Designing a nanobody against a HutD/Ves family protein

The site on this HutD/Ves family protein from Gammaproteobacteria mixes β-strands with loops, and greasy side chains with charged ones. A binder has to cover the nonpolar surface and satisfy exposed backbone groups without stranding a charge away from water. All structures here are modelled, so every effect on binding is a prediction, not a measurement.

Target sequence: MIELIRADQYTKMLWKNGAGFTLEIARSQGEADFDWRISMADVTTSGPFSLFPNKQRIISVLDGQGIVLHVDELPAKTLNQGDIFAFHGESQVQSELVNGAIRDLNLISVHDKFHRTLILSGFCFLKIAKI

Starting nanobody sequence: QVQLQESGGGLEQAGDSLRLSCAASGLTPDIDYAGWFRQAPGKEREFVAYIDLSGGRTYYTNSVKGRFTISRDNAKNTVYLQMNSLKPEDTAVYYCAREEVERLRRGRIFTLYWGQGTQVTVSS

Residues are numbered sequentially along each chain, with no antibody numbering scheme. In the starting model, the binder's CDR3 lies along a target strand, with Arg108, Phe110 and Leu112 making backbone hydrogen bonds to target Ile84 and Ala86. Binder Tyr33, Phe37, Phe47 and Tyr50 rest on the target loop from Glu73 to Pro75, and binder Glu99 forms a salt bridge with target Lys77. Each mutant is made from the best design so far and compared with it.

The first mutant combines Tyr33→Val with Phe110→Leu and is far less likely to bind, by the model. In the starting design, Tyr33 in CDR1 touches target Pro75, while Phe110 sits against target Lys77, Leu79, Asp83 and Phe85. The mutant has no reliable pose. Trading aromatic rings for smaller side chains may leave too little packing, but neither substitution can be blamed individually, and both are discarded.

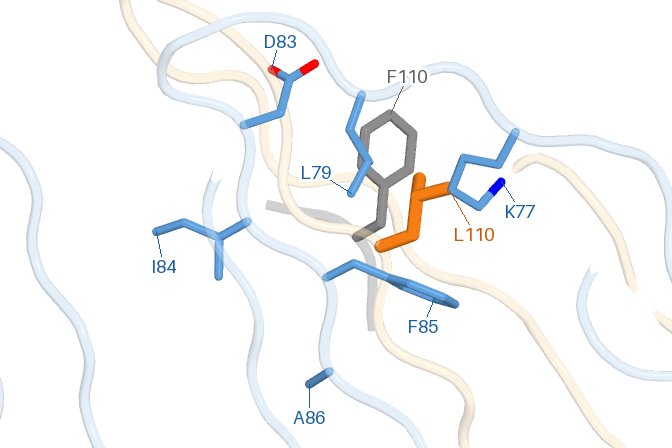
Phe110→Leu overlaid on the earlier pose near target Lys77, Leu79, Asp83 and Phe85, with the old side chain gray, the new one orange and target residues blue. The close-ups each come from a single predicted structure, whose polar contacts are dashed; a bond that most other predictions lack is treated as absent in the text.

Asp32→Ile in CDR1 is expected to help. Neither aspartate nor isoleucine holds a steady contact with the target here, so the contacts do not explain the gain. This mutant becomes the best design so far.

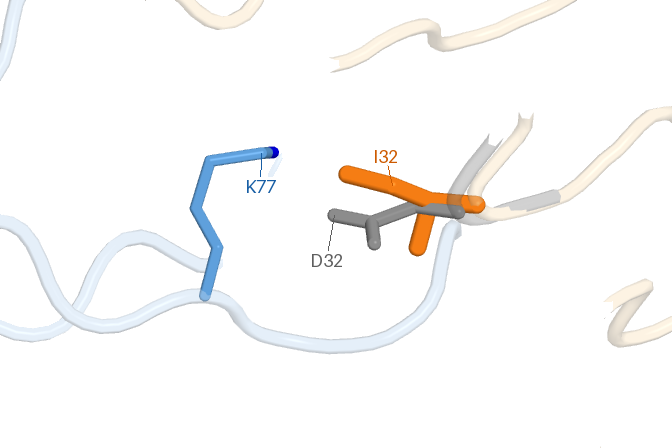
Asp32→Ile, shown with target Lys77.

With Phe110→Trp, the modelled interaction gets much weaker. Phenylalanine fits among target Lys77, Leu79, Asp83 and Phe85, whereas the tryptophan mutant cannot be placed with confidence. The larger indole ring may be hard to accommodate in this particular design, which keeps Phe110.

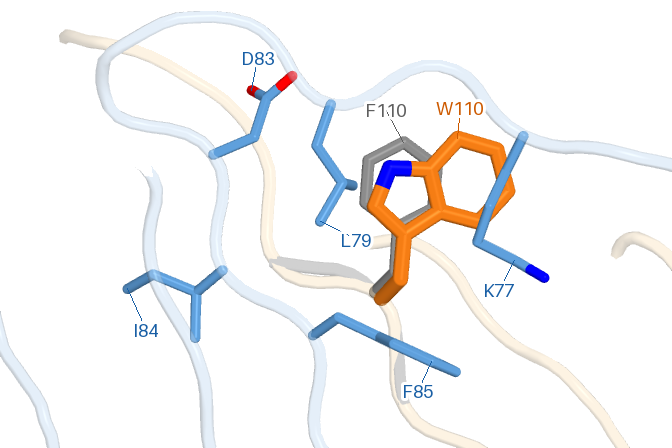
Phe110→Trp beside target Lys77, Leu79, Asp83, Ile84 and Phe85.

Tyr33→Trp is expected to hurt. In the best design so far, the tyrosine lies against both Leu74 and Pro75 of the target loop. Tryptophan keeps Leu74 but loses Pro75, which suggests that a bulkier ring fits this loop poorly. Tyr33 stays.

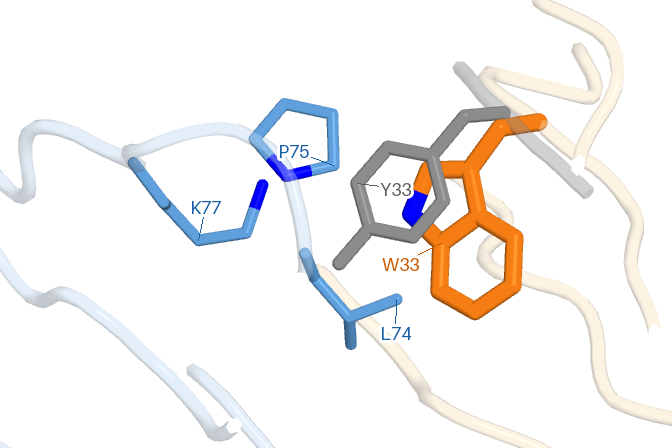
Tyr33→Trp with target Leu74, Pro75 and Lys77.

Ile32→Asp together with Glu99→Ile makes the nanobody more likely to bind, by the model. Glu99 in CDR3 gives up its salt bridge to target Lys77, and the isoleucine packs against target Leu74 instead. The restored Asp32 takes over the salt bridge. Binder Phe37 also gains contact with target Glu73, while Phe110 loses contact with target Asp83.

Both substitutions are carried forward. This mutant differs from the start only by Ile99 and outdoes a design that already beats the start, so Glu99→Ile is itself a predicted gain. A plausible reason is that position 99 now covers a greasy residue while the lysine still has an acidic partner.

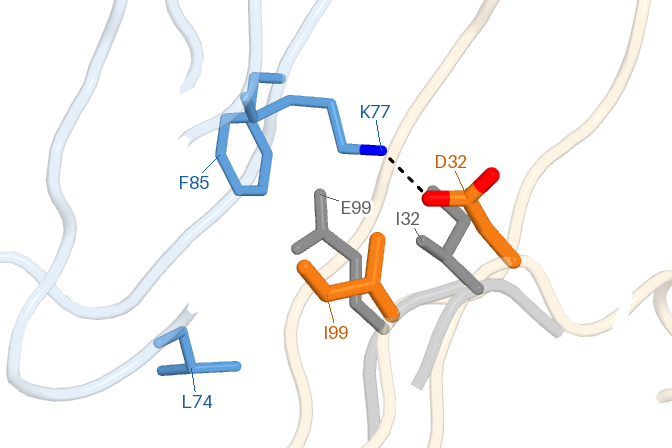
Glu99→Ile and Ile32→Asp near target Leu74, Lys77 and Phe85.

Arg108→Ile sharply weakens the modelled interaction. The CDR3 arginine forms a salt bridge with target Asp83 and packs against it, while its backbone hydrogen-bonds to Asp83 and Ile84. With isoleucine, no dependable pose emerges. A short, nonpolar side chain cannot pair with the aspartate, which probably costs the loop an anchor. Arg108 is retained.

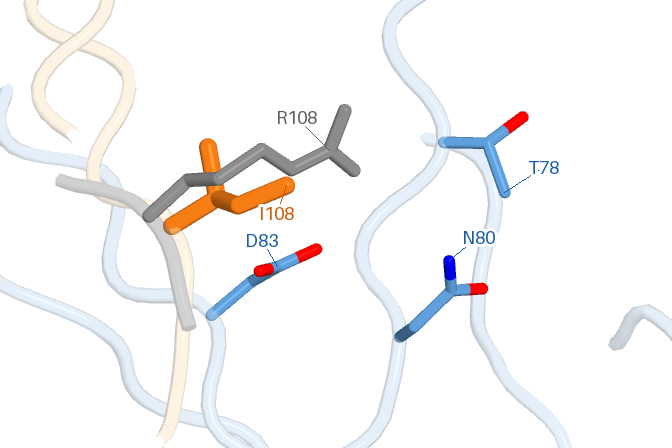
Arg108→Ile overlaid on the earlier pose, with target Thr78, Asn80 and Asp83.

The modelled interaction gets stronger with Tyr33→Ile. Where tyrosine touches target Leu74 and Pro75, isoleucine touches Pro75 and Lys77, and binder Trp114 picks up a contact with target Asp72. Given the tryptophan result, a compact side chain seems to suit the space between the proline and the lysine better than a large ring. Ile33 joins the best design so far.

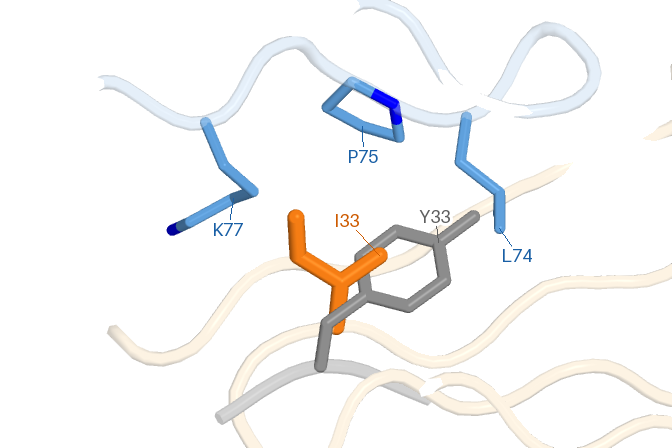
Tyr33→Ile with target Leu74, Pro75 and Lys77.

Phe110→Trp, tried again on this newer design, leaves predicted binding about the same. Tryptophan preserves the backbone hydrogen bonds and the packing on target Lys77, Leu79 and Phe85, and it also reaches Asp83. Possibly offsetting this, binder Arg108 loses its packing on Asp83 and its hydrogen bond to the backbone of target Thr78, and binder Phe37 leaves target Glu73.

The substitution is not kept, but the contrast with its earlier result is instructive. The two parent designs differ only at positions 32, 33 and 99, so the modelled tolerance for tryptophan depends on other residues that lie near target Lys77.

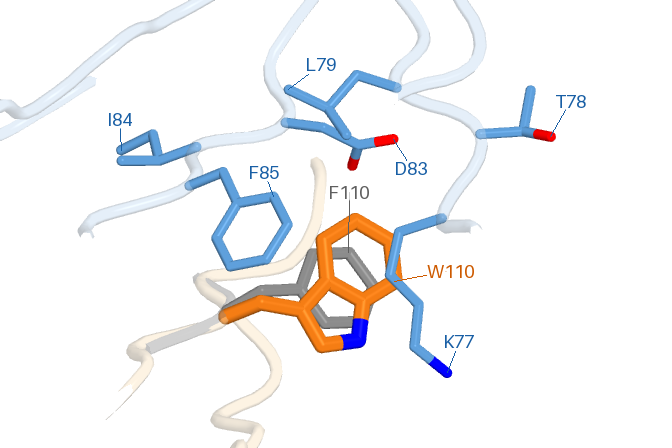
Phe110→Trp among target Lys77, Thr78, Leu79, Asp83 and Phe85.

The triple mutant Ile33→Thr, Arg108→Lys and Phe110→Trp is more likely to bind, by the model. Thr33 keeps the contact with target Pro75 and hydrogen-bonds to Lys77, against which isoleucine only packs. Lys108 retains the salt bridge to target Asp83 and the backbone bonds to Asp83 and Ile84, but lacks arginine's packing on Asp83 and its bond to Thr78. Trp110 adds Thr78 and Asp83 to phenylalanine's contacts, while binder Phe37 loses target Glu73.

The slimmer lysine may leave room for the indole, and threonine's hydroxyl may suit Lys77. Tryptophan alone brings no predicted gain, and the other substitutions are not tested singly, so the credit belongs to the set. All three are carried forward.

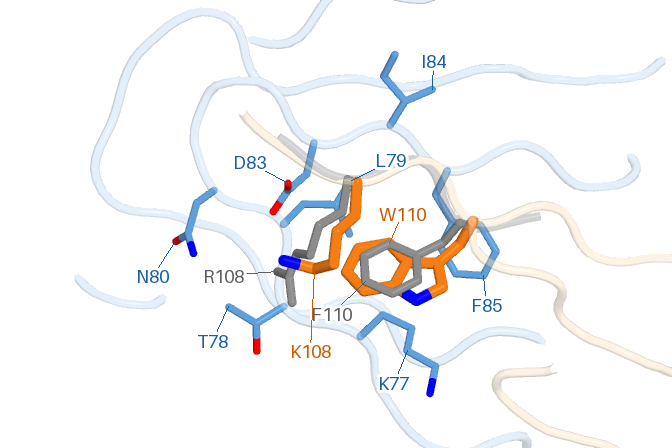
Phe110→Trp and Arg108→Lys with target Lys77, Thr78, Leu79, Asp83 and Phe85.

Ile109→Val makes little difference to the modelled interaction. Both of these β-branched side chains rest on target Ile84, so isoleucine's extra carbon appears to add little. The design keeps Ile109.

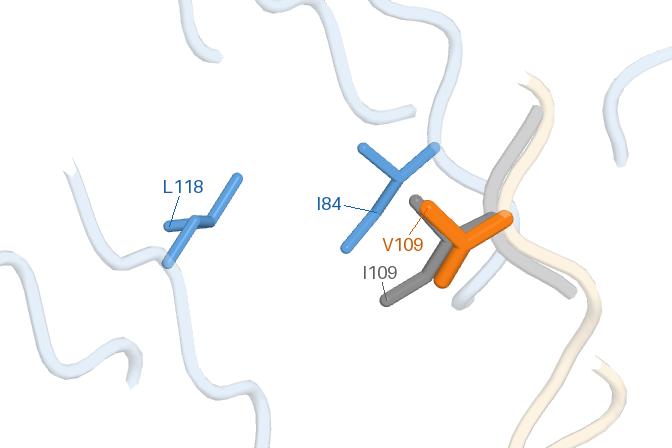
Ile109→Val beside target Ile84 and Leu118.

Gly107→Tyr is expected to be roughly neutral. The CDR3 glycine only grazes target Gly82 and Asp83, and tyrosine settles against Gly82. This position seems to lie at the rim of the interface, where a ring fits but adds little. Gly107 remains.

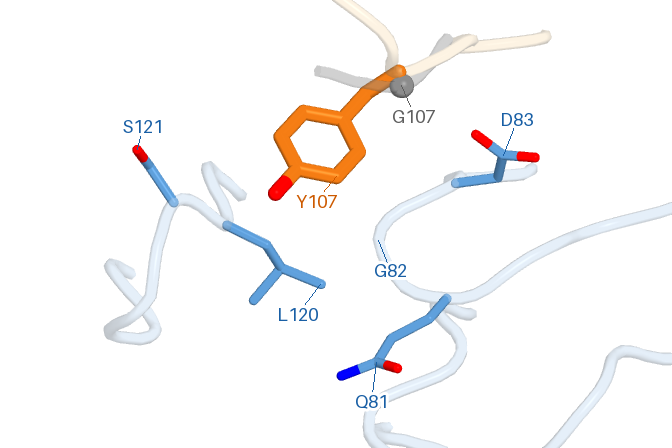
Gly107→Tyr near target Gln81, Gly82 and Asp83.

Combining Gly107→Arg, Ile109→Tyr and Leu112→Gly is expected to hurt badly. The nanobody adopts a different pose, with Arg107 against target His88, far along the strand from Gly82. Residue 109 leaves target Ile84 to pack on Val71, Leu74, Phe85 and Phe87 and hydrogen-bond to Asp72. Residue 112 loses its packing on target Leu74 and Phe87, and its backbone pairs with Ile84 instead of Ala86.

Tyrosine may be filling the hydrophobic spot that leucine vacates, at the cost of the original strand pairing. The individual effects cannot be separated, and none of the substitutions is kept.

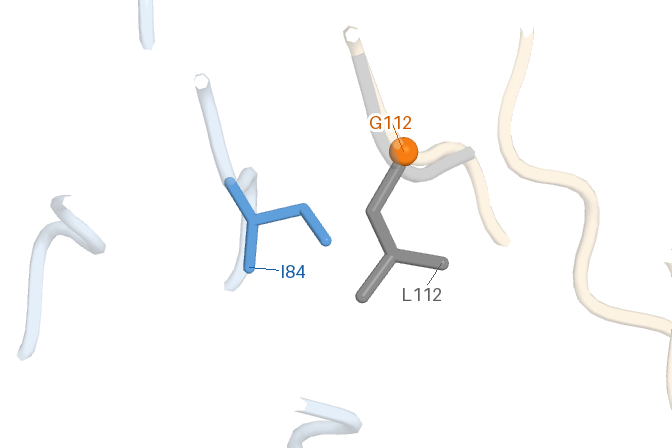
Leu112→Gly with target Ile84, the earlier binder overlaid on the mutant's pose.

With Asp32→Tyr and Leu112→Lys, the nanobody is much less likely to bind, by the model. The mutant has no trustworthy pose. It removes the acid that pairs with target Lys77 and puts a charge where leucine meets target Leu74 and Phe87. Either could be costly, so the best design so far stands.

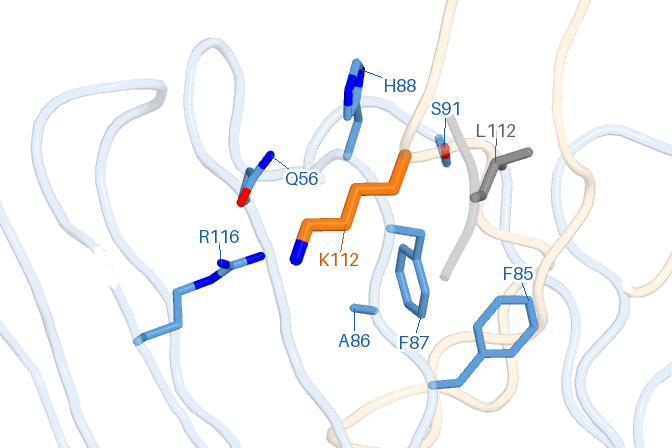
Leu112→Lys overlaid on the earlier pose, near target Phe85, Ala86, Phe87 and His88.

The modelled interaction gets weaker with Gly107→Pro, Lys108→Thr and Trp110→Phe. Pro107 packs on target Gly82, which glycine only brushes. Thr108 keeps its backbone hydrogen bonds but cannot form the salt bridge to target Asp83, and Phe110 lacks tryptophan's contacts with Thr78 and Asp83. Binder Asp32 gains packing on target Lys77, and binder Asp52 forms a salt bridge to it. These gains may not make up for the losses around Asp83, though no single cause is isolated. The mutant is set aside.

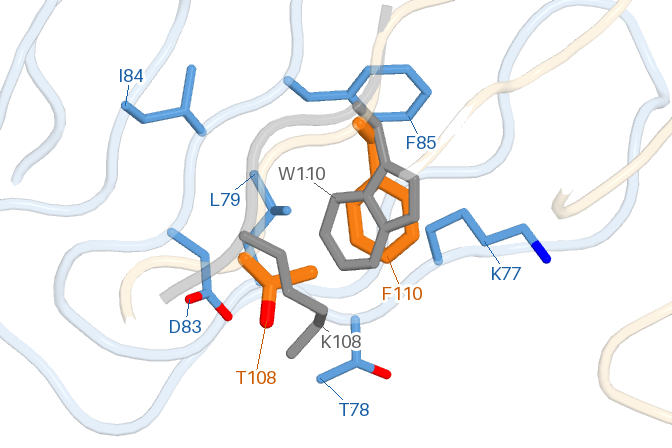
Trp110→Phe and Lys108→Thr with target Lys77, Thr78, Leu79, Asp83 and Phe85.

Tyr50→Ser in CDR2 leaves the modelled interaction essentially unchanged. Tyrosine packs against target Leu74 and Pro75, which serine hardly reaches. Binder Tyr59 comes into contact with Pro75 and may compensate. Tyr50 stays in place.

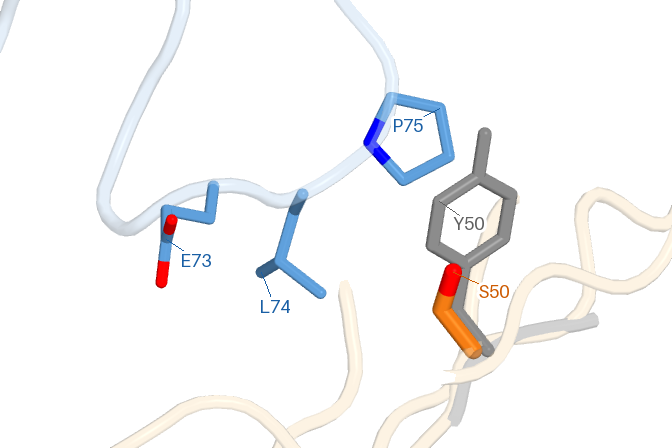
Tyr50→Ser beside target Glu73, Leu74 and Pro75.

Arg106→Asn paired with Leu112→Phe is expected to hurt severely, and the model finds no convincing pose. Arg106 in CDR3 only skims target Gly82, whereas Leu112 packs on target Leu74 and Phe87 and pairs with the backbone of Ala86. Crowding by the phenylalanine ring is therefore a plausible cause, although the loss of arginine could also matter. Neither substitution is adopted.

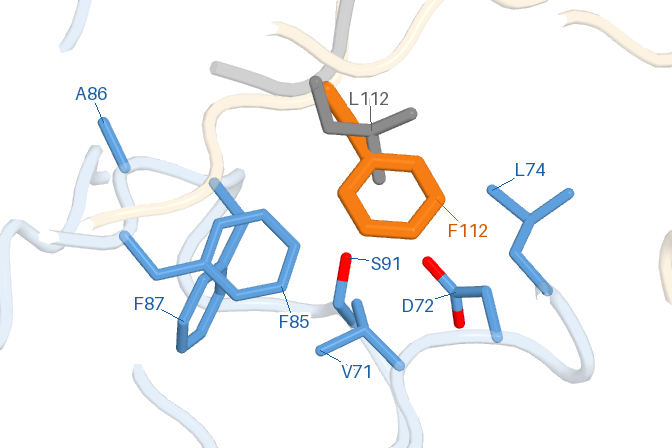
Leu112→Phe overlaid on the earlier pose, near target Val71, Leu74, Phe85 and Phe87.

The best design overall differs from the start by Tyr33→Thr, Glu99→Ile, Arg108→Lys and Phe110→Trp. By the model, it is far more likely to bind than the starting nanobody, and its interface is predicted with confidence.

Final sequence: QVQLQESGGGLEQAGDSLRLSCAASGLTPDIDTAGWFRQAPGKEREFVAYIDLSGGRTYYTNSVKGRFTISRDNAKNTVYLQMNSLKPEDTAVYYCARIEVERLRRGKIWTLYWGQGTQVTVSS

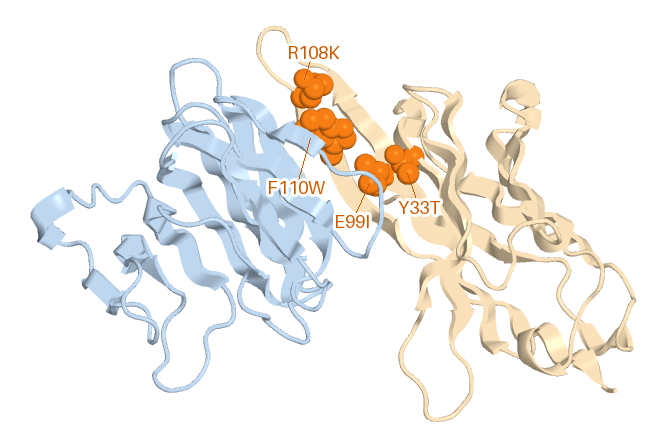
The whole final complex, with the target pale blue, the binder pale orange and the side chains that differ from the start as orange spheres.

The predictions favor a CDR3 that pairs with the target backbone at Ile84 and Ala86, with binder positions 108, 110 and 112 carrying the interface. Position 108 does best with a positive side chain for target Asp83. Position 110 suits an aromatic ring against target Lys77, Leu79 and Phe85, with tryptophan working only in the right surroundings. Leucine is the safest choice at 112, against target Leu74 and Phe87, since every mutant replacing it fares far worse in the model, though always alongside other substitutions.

Around target Leu74, Pro75 and Lys77, the predictions favor a hydrophobic residue at binder position 99, a compact isoleucine or threonine at 33 and, with Ile99 in place, an aspartate at 32 to pair with the lysine. Binder positions 50, 107 and 109 accept serine, tyrosine and valine, respectively, with no clear predicted effect. They argue against tryptophan at 33, an uncharged residue at 108, and combinations that disturb the hydrophobic packing at 110 or 112.